# Reshaping a nanobody against ribosomal protein bS20

The nanobody covered a mostly helical surface of small ribosomal subunit protein bS20 from a Chloroflexota bacterium. Leucines and other nonpolar residues formed the middle of this surface, bordered by arginines at one end and by aspartates and a lysine at the other.

Target sequence: MALSNQAKKRVRQNKKSEDHNRTLRSRLSRSIRLVFQAIDDKDEKANDLIKDAQSNLDRAAKKNIIHKNKAARTKSRIDKYLNKSK

Starting nanobody: QVQLQESGGGLVQAGGSLRLSCAASGISISDAFVAWYRQTPGKQRERIAIIIADGMISYVDSVKGRFTISRDDAKNTMYLQMNSLIPEDTAVYYCNLVRFRGGESLDFWGRGTQVTVSS

Here is the predicted structure of the unmutated complex.
């Protein structure tokens, strides 16, 4: 069965949106890695960067870039990591 | 040697726009924290925008919706697009780059560029 022109357009748009979100998730993961490095270095800016990271994770979940459960788990990992470095 | 050089400052009327640039040499802006700060006479320098690598951005409330931080890794340059400027935005603007190397942080500052917003 051949897809209608509207269905073909929807398929192309869905793939483009999925590729965009994959890129945003990859960038987010890279930024999170740098926040962990700031904690490891015990930099005085680390606490502010943790607040920045938590706000950005919530925003990414609100925009459906990541699932809210992933955002919550990542925030928990950051808090646990900071407590162990104390 | 690492250098950060700001440009794009100047005099602008209220409601206007400016784009600040900060060219980095001697260090890559990739995998770094890049930020813009500003300082008025008699006050401490304040961080107004930060971009963490390329995946996280934060602003102070006073500039949200008006200012946009961005980066161009190919040119090793970071930017601050400043729209809807008001006289309270008058300050010296500094770019800042911080890079962590596992137990040591490297913290670099530009010389600053003056932005003056006239009413």
């Amino acid at each position: 069965m051949a897809l209608s022109n509207q269905a073909k357009k929807r398929v192309r748009q869905n793939k483009k949106s999925e590729d965009h979100n994959r890129t945003l998730r990859s960038r987010l993961s890279r930024s999170i890695r740098l926040v962990f490095q700031a904690i490891d270095d015990k930099d005085e800016k680390a606490n502010d960067l943790i607040k920045d990271a938590q706000s950005n994770l919530d925003r990414a979940a609100k925009k459906n870039i990541i699932h809210k459960n992933k955002a919550a788990r990542t925030k928990s990992r950051i808090d646990k990591y900071l407590n162990k470095s104390k | 040697q690492v250098q950060l050089q700001e440009s794009g400052g100047g005099l602008v009327q209220a409601g206007g726009s400016l784009r600040l640039s900060c060219a980095a040499s001697g260090i890559s802006i990739s995998d770094a924290f890049v930020a813009w700060y500003r300082q008025t006479p008699g006050k401490q320098r304040e961080r107004i925008a930060i971009i963490i690598a390329d995946g996280m951005i934060s602003y102070v409330d006073s500039v949200k919706g008006r200012f946009t931080i961005s980066r161009d890794d190919a040119k090793n340059t970071m930017y601050l697009q400043m729209n809807s400027l008001i006289p309270e935005d008058t300050a010296v603007y500094y770019c800042n780059l911080v890079r962590f190397r596992g137990g040591e942080s490297l913290d670099f500052w530009g010389r600053g560029t003056q932005v003056t917003v006239s009413s």

Nothing here was measured; every structure and outcome is a computed prediction. Residues are numbered sequentially along each chain, without an antibody scheme. Each mutant was compared with the parent sequence, meaning the best design up to that point.

Mutant 1 was F33V+D54E+I57P. Binder F33 had rested against target L34 and L49, binder D54 had formed salt bridges with target R27 and R30, and binder I57 had made backbone hydrogen bonds with target N56 and R59. Binding was expected to be far weaker than that of the parent sequence. The mutant could not be placed reliably on the target. Proline lacks a backbone NH and may have disturbed the bonding at position 57, but no swap could be blamed individually.

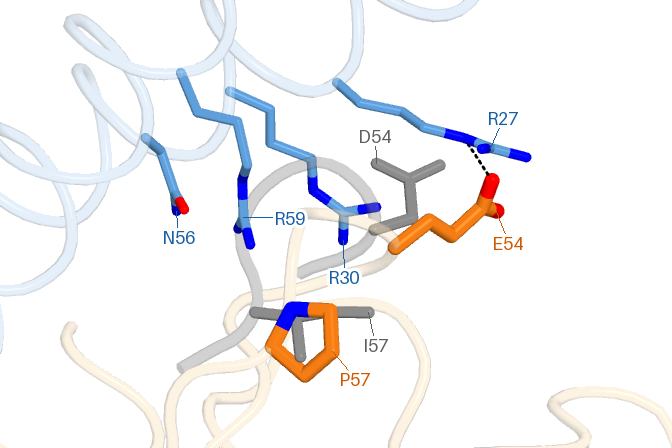
D54E and I57P near target R27, R30, N56 and R59, with old side chains gray, new ones orange and target residues blue. The close-ups each come from a single predicted structure, whose polar contacts are dashed; a bond that most other predictions lack is treated as absent in the text.

Mutant 2, D31W, replaced a CDR1 aspartate that had paired with target R30. Predicted recognition of the target was much poorer than in the parent sequence, and no dependable binding arrangement emerged. Losing the charge pair, adding a bulky ring, or both could have been responsible.

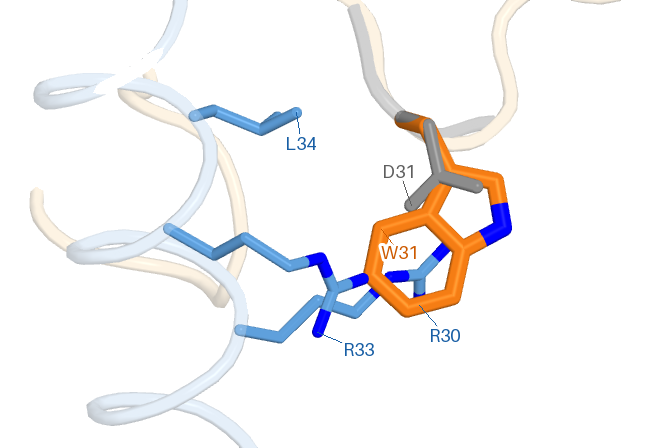
D31W overlaid on the parent's pose, beside target R30, R33 and L34.

Mutant 3, F33W, enlarged the CDR1 ring that lay against target L34 and L49. The computed effect on binding was negative. The new contacts were uncertain, though tryptophan may have been too large for the space beside these leucines.

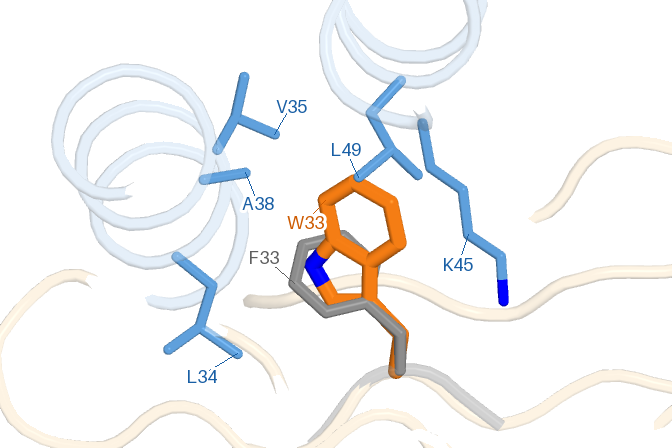
F33W overlaid on the parent's pose, near target L34, V35 and L49.

Mutant 4, F100H, changed the CDR3 ring nestled among target Q37, A38, D41, D43 and L49. Placed in the parent sequence, it shifted predicted binding very unfavorably, leaving no trustworthy model of the complex. Histidine is smaller and more polar than phenylalanine, and probably filled this partly nonpolar site poorly.

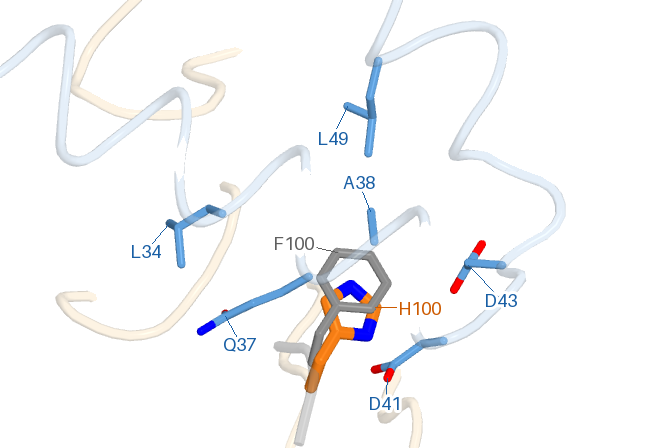
F100H overlaid on the parent's pose, among target Q37, A38, D41, D43 and L49.

Mutant 5, A53G, trimmed a CDR2 residue that had only grazed target R30, S31 and L34. The swap helped modelled binding and was carried forward. Binder G53 still brushed target S31 and L34, while neighboring binder I52 gained packing against L34. Removing the methyl group may have let the loop settle more snugly on the helix.

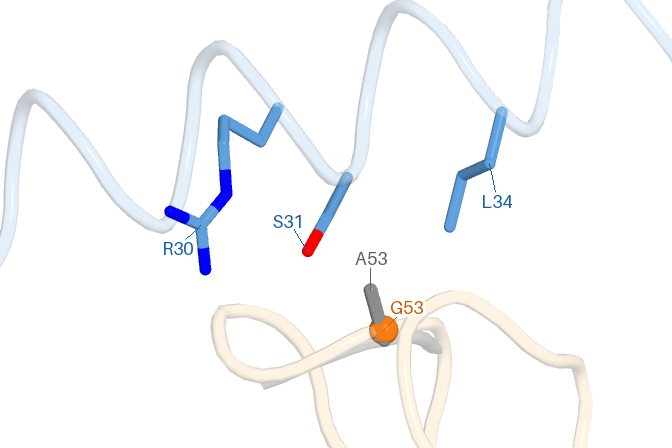
A53G beside target R30, S31 and L34.

Mutant 6, D54K, reversed the charge of the CDR2 residue that had paired with target R27 and R30. Expected binding was far weaker than that of the parent sequence, and the nanobody's position became uncertain. A lysine facing these arginines would likely have turned attraction into repulsion.

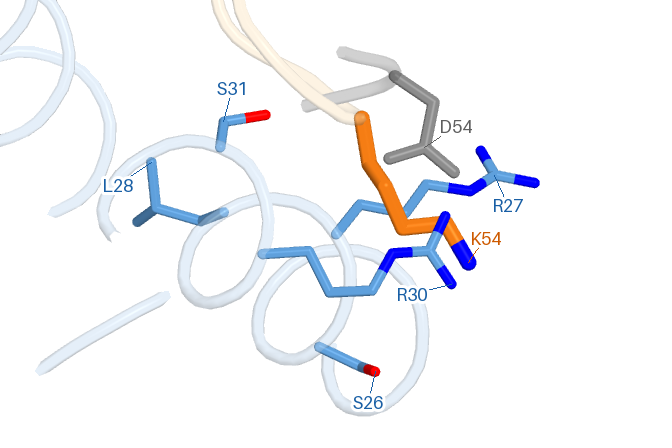
D54K overlaid on the parent's pose, near target R27, R30 and S31.

Mutant 7, F100M, put a flexible chain in place of the binder ring touching target Q37, A38, D41 and D43. Predicted recognition was much poorer than in the parent sequence, with no reliable placement. Since methionine is also nonpolar, the site seemed to need the shape of a broad, flat ring as well as hydrophobicity.

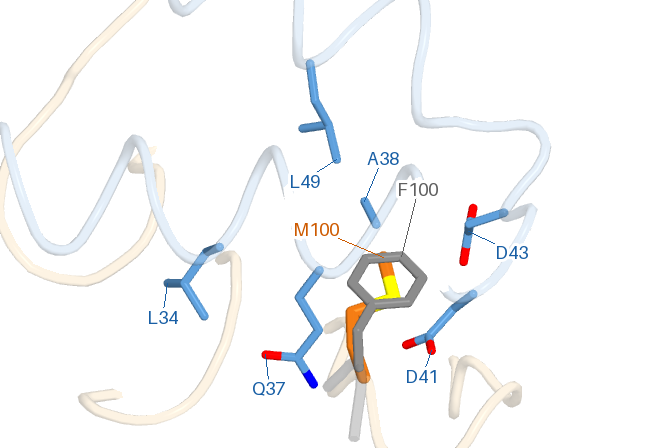
F100M among target Q37, A38, D41 and D43.

Mutant 8 was I52N+D54E+G103R. Binder I52 had lain against target S31, L34 and L49, binder D54 had paired with target R27 and R30, and binder G103 had made a backbone hydrogen bond with target D41. The computed effect was strongly negative, and new contacts could not be assigned. A polar asparagine on the leucine patch was a plausible cause, although the swaps were not separated.

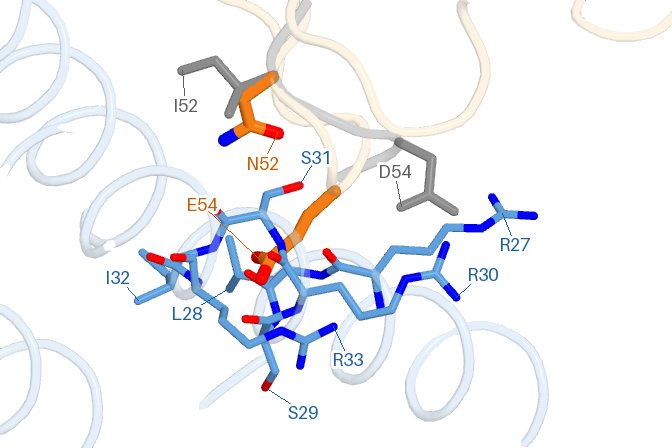
I52N and D54E overlaid on the parent's pose, near target R27, R30 and S31.

Mutant 9, F100Y, added a hydroxyl to the binder ring beside target Q37, A38, D41 and D43. It shifted predicted binding favorably and joined the parent sequence. Tyrosine kept those contacts, reached target L49 and hydrogen-bonded to target D43. Unlike histidine or methionine, it preserved the six-membered ring, and its hydroxyl probably added to the grip.

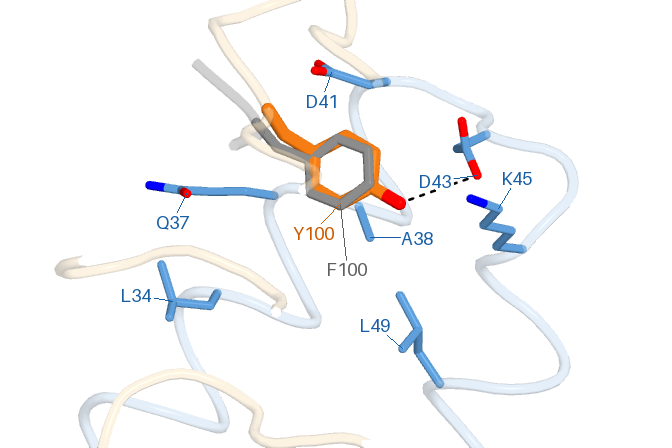
F100Y among target Q37, A38, D41, D43 and L49.

Mutant 10 was G53N+D54E+G55K, all in CDR2. Binder G53 had skimmed target S31 and L34, binder D54 had leaned on target R27, and binder G55 had made a backbone hydrogen bond with target S31. The combination badly hurt modelled binding. The nanobody adopted a different pose, with its E54 pairing with target K51 and its K55 contacting target Q54. The original fit may have depended on flexible glycines, or suffered from a lysine near the target's arginines.

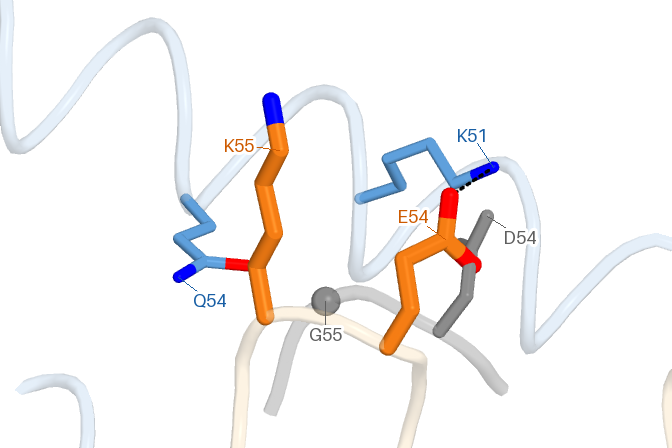
G55K and D54E near target K51 and Q54, with the old binder laid onto the new pose.

Mutant 11, G102R, put a long, positive side chain on a CDR3 residue that had only slight contact with target D41. Binding was expected to be on par with the parent sequence, which was retained. The arginine also just grazed D41, suggesting that a nearby opposite charge offered little without a salt bridge.

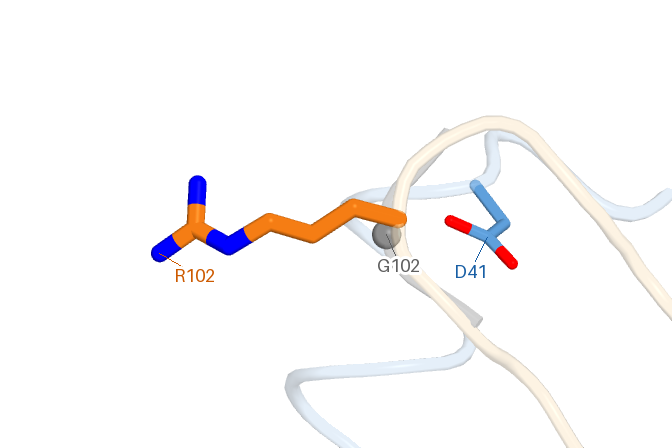
G102R beside target D41.

Mutant 12 was F33V+V98I+G102R. Binder F33 had covered target L34, V35 and L49, while binder V98 and G102 had lightly touched target K45 and D41, respectively. Predicted recognition improved, and all three swaps entered the parent sequence. Binder V33 kept the contact with target L49, binder I98 pressed against target K45, and binder I52 gained packing with target D52. Binder R102 stayed peripheral and had been neutral alone, so the gain probably came from repacking at position 33, 98 or both. The presence of F33V here also suggested that it was not the sole problem in mutant 1.

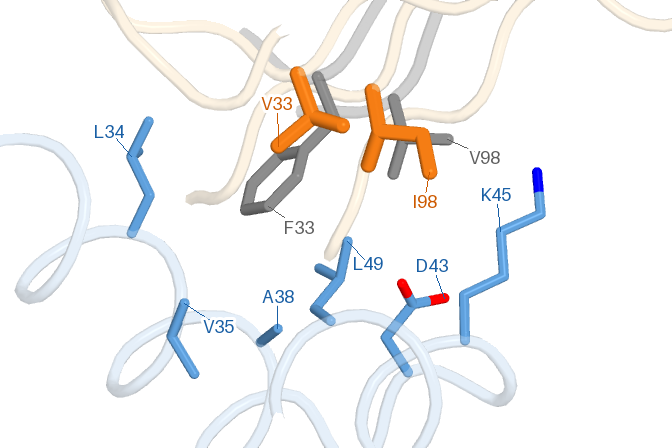
F33V and V98I near target L34, V35, K45 and L49.

Mutant 13, I50W, enlarged a CDR2 residue that had been just within reach of target L49 and D52. The computed effect was strongly negative, and no convincing complex was found. Light contact need not mean spare room, and tryptophan may have wedged the surfaces apart.

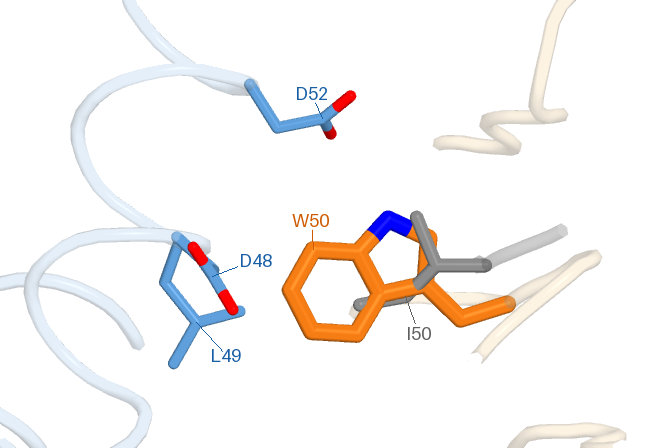
I50W near target D48, L49 and D52.

Mutant 14, D107N, neutralized a CDR3 aspartate that had paired with target K45 but also sat near negatively charged target D43. It left predicted binding about where it was and was not kept. Asparagine made no lasting target contact, so the lost attraction and the relieved repulsion may have cancelled.

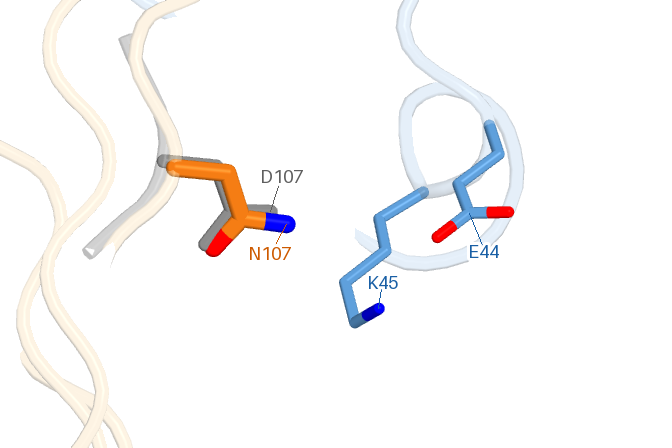
D107N near target E44 and K45.

Mutant 15 was G53Q+D54W+R101K. Binder G53 had brushed target S31 and L34, binder D54 had touched target R27 and paired with R30, and binder R101 had made a backbone hydrogen bond with target D41. Together the swaps greatly hurt modelled binding. Binder W54 lay against both arginines, but the nanobody shifted, gaining framework contacts with target E44, K45 and D48. Binder V33, R47 and I52 lost their respective packing with target L49, salt bridge to target D52 and hydrogen bond to target S31. The new contacts apparently could not compensate.

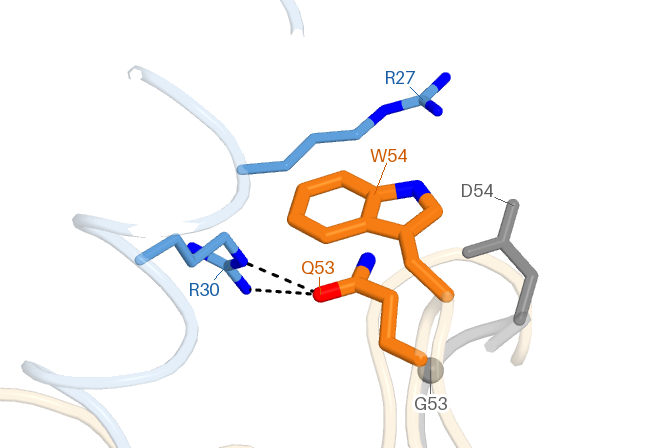
D54W and G53Q near target R27 and R30, with the old binder laid onto the new pose.

Mutant 16, S105Y, replaced a small CDR3 residue in glancing contact with target D41 and D43. Expected binding was far weaker than that of the parent sequence. The contacts were unresolved, but a large ring may have crowded this acidic edge.

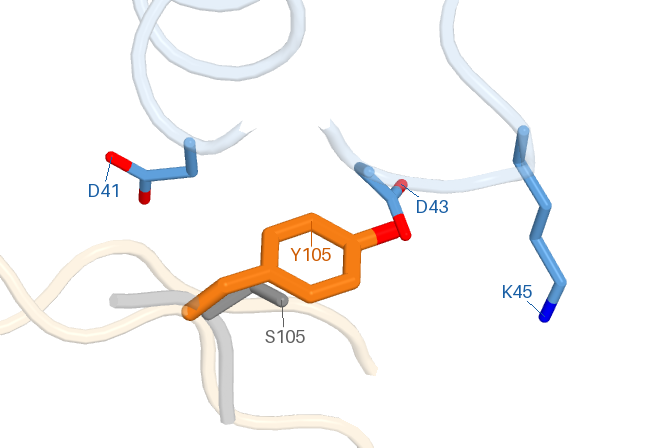
S105Y overlaid on the parent's pose, near target D41, D43 and K45.

Mutant 17, G103H, added a side chain where CDR3 had made a backbone hydrogen bond with target D41. Predicted recognition was about equal to that of the parent sequence, which stayed unchanged. The bond persisted, and the histidine ring seemed to add little.

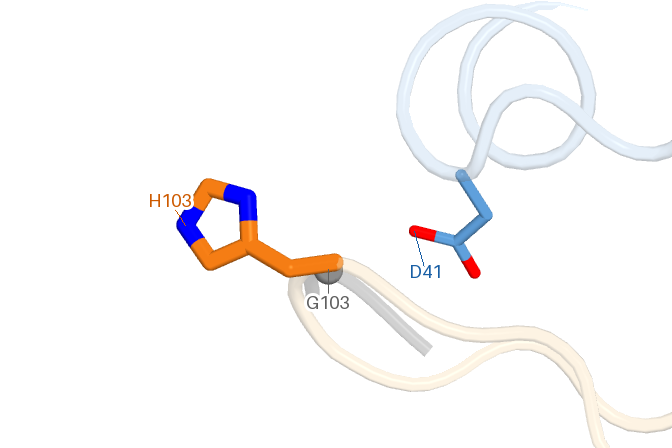
G103H beside target D41.

Mutant 18, R101H, changed another CDR3 residue bonded through its backbone to target D41. The computed effect was roughly neutral, and the swap was not kept. Histidine made the same bond, suggesting that the main chain mattered more here than the arginine's charge.

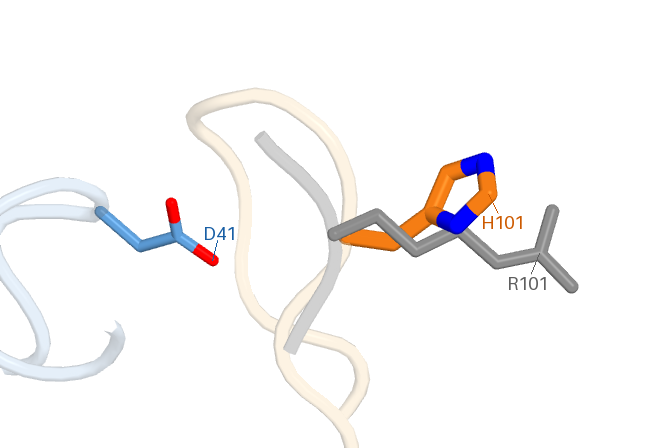
R101H beside target D41.

The best design overall was mutant 12, which differed from the start by F33V+A53G+V98I+F100Y+G102R. It was predicted to bind far better than the starting nanobody, with a confidently modelled interface.

Final nanobody: QVQLQESGGGLVQAGGSLRLSCAASGISISDAVVAWYRQTPGKQRERIAIIIGDGMISYVDSVKGRFTISRDDAKNTMYLQMNSLIPEDTAVYYCNLIRYRRGESLDFWGRGTQVTVSS

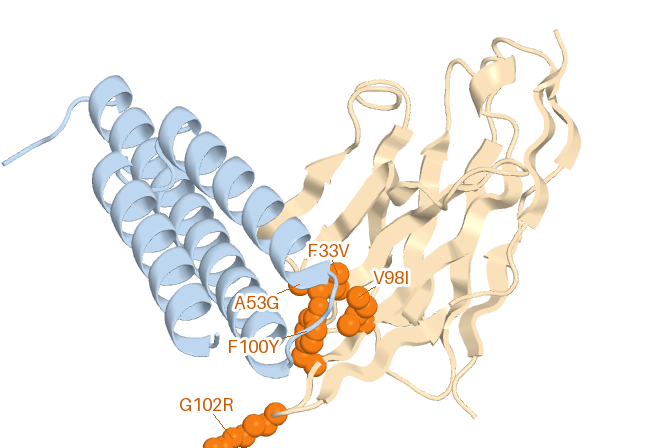
The whole final complex, with the target pale blue, the binder pale orange and side chains that differ from the start as orange spheres.

The predictions favored a binder that held this target mainly through CDR2 and CDR3. In CDR2, that meant nonpolar I52 and M56 against the target's leucines, glycine at 53, and acidic D54 facing target R27 and R30. Binder G55, I57 and S58 supplied hydrogen bonds, and framework R47 paired with target D52, though none of these was varied alone. In CDR3, the clearest preference was a six-membered aromatic ring at 100, ideally a tyrosine reaching target D43. Aliphatic binder V33 and I98 were favored in combination, against target L49 and K45, while binder positions 101 to 103 tolerated the single swaps tried near target D41. The predictions argued against tryptophan at binder 31, 33 or 50, tyrosine at 105, a positive charge at 54, and histidine or methionine at 100.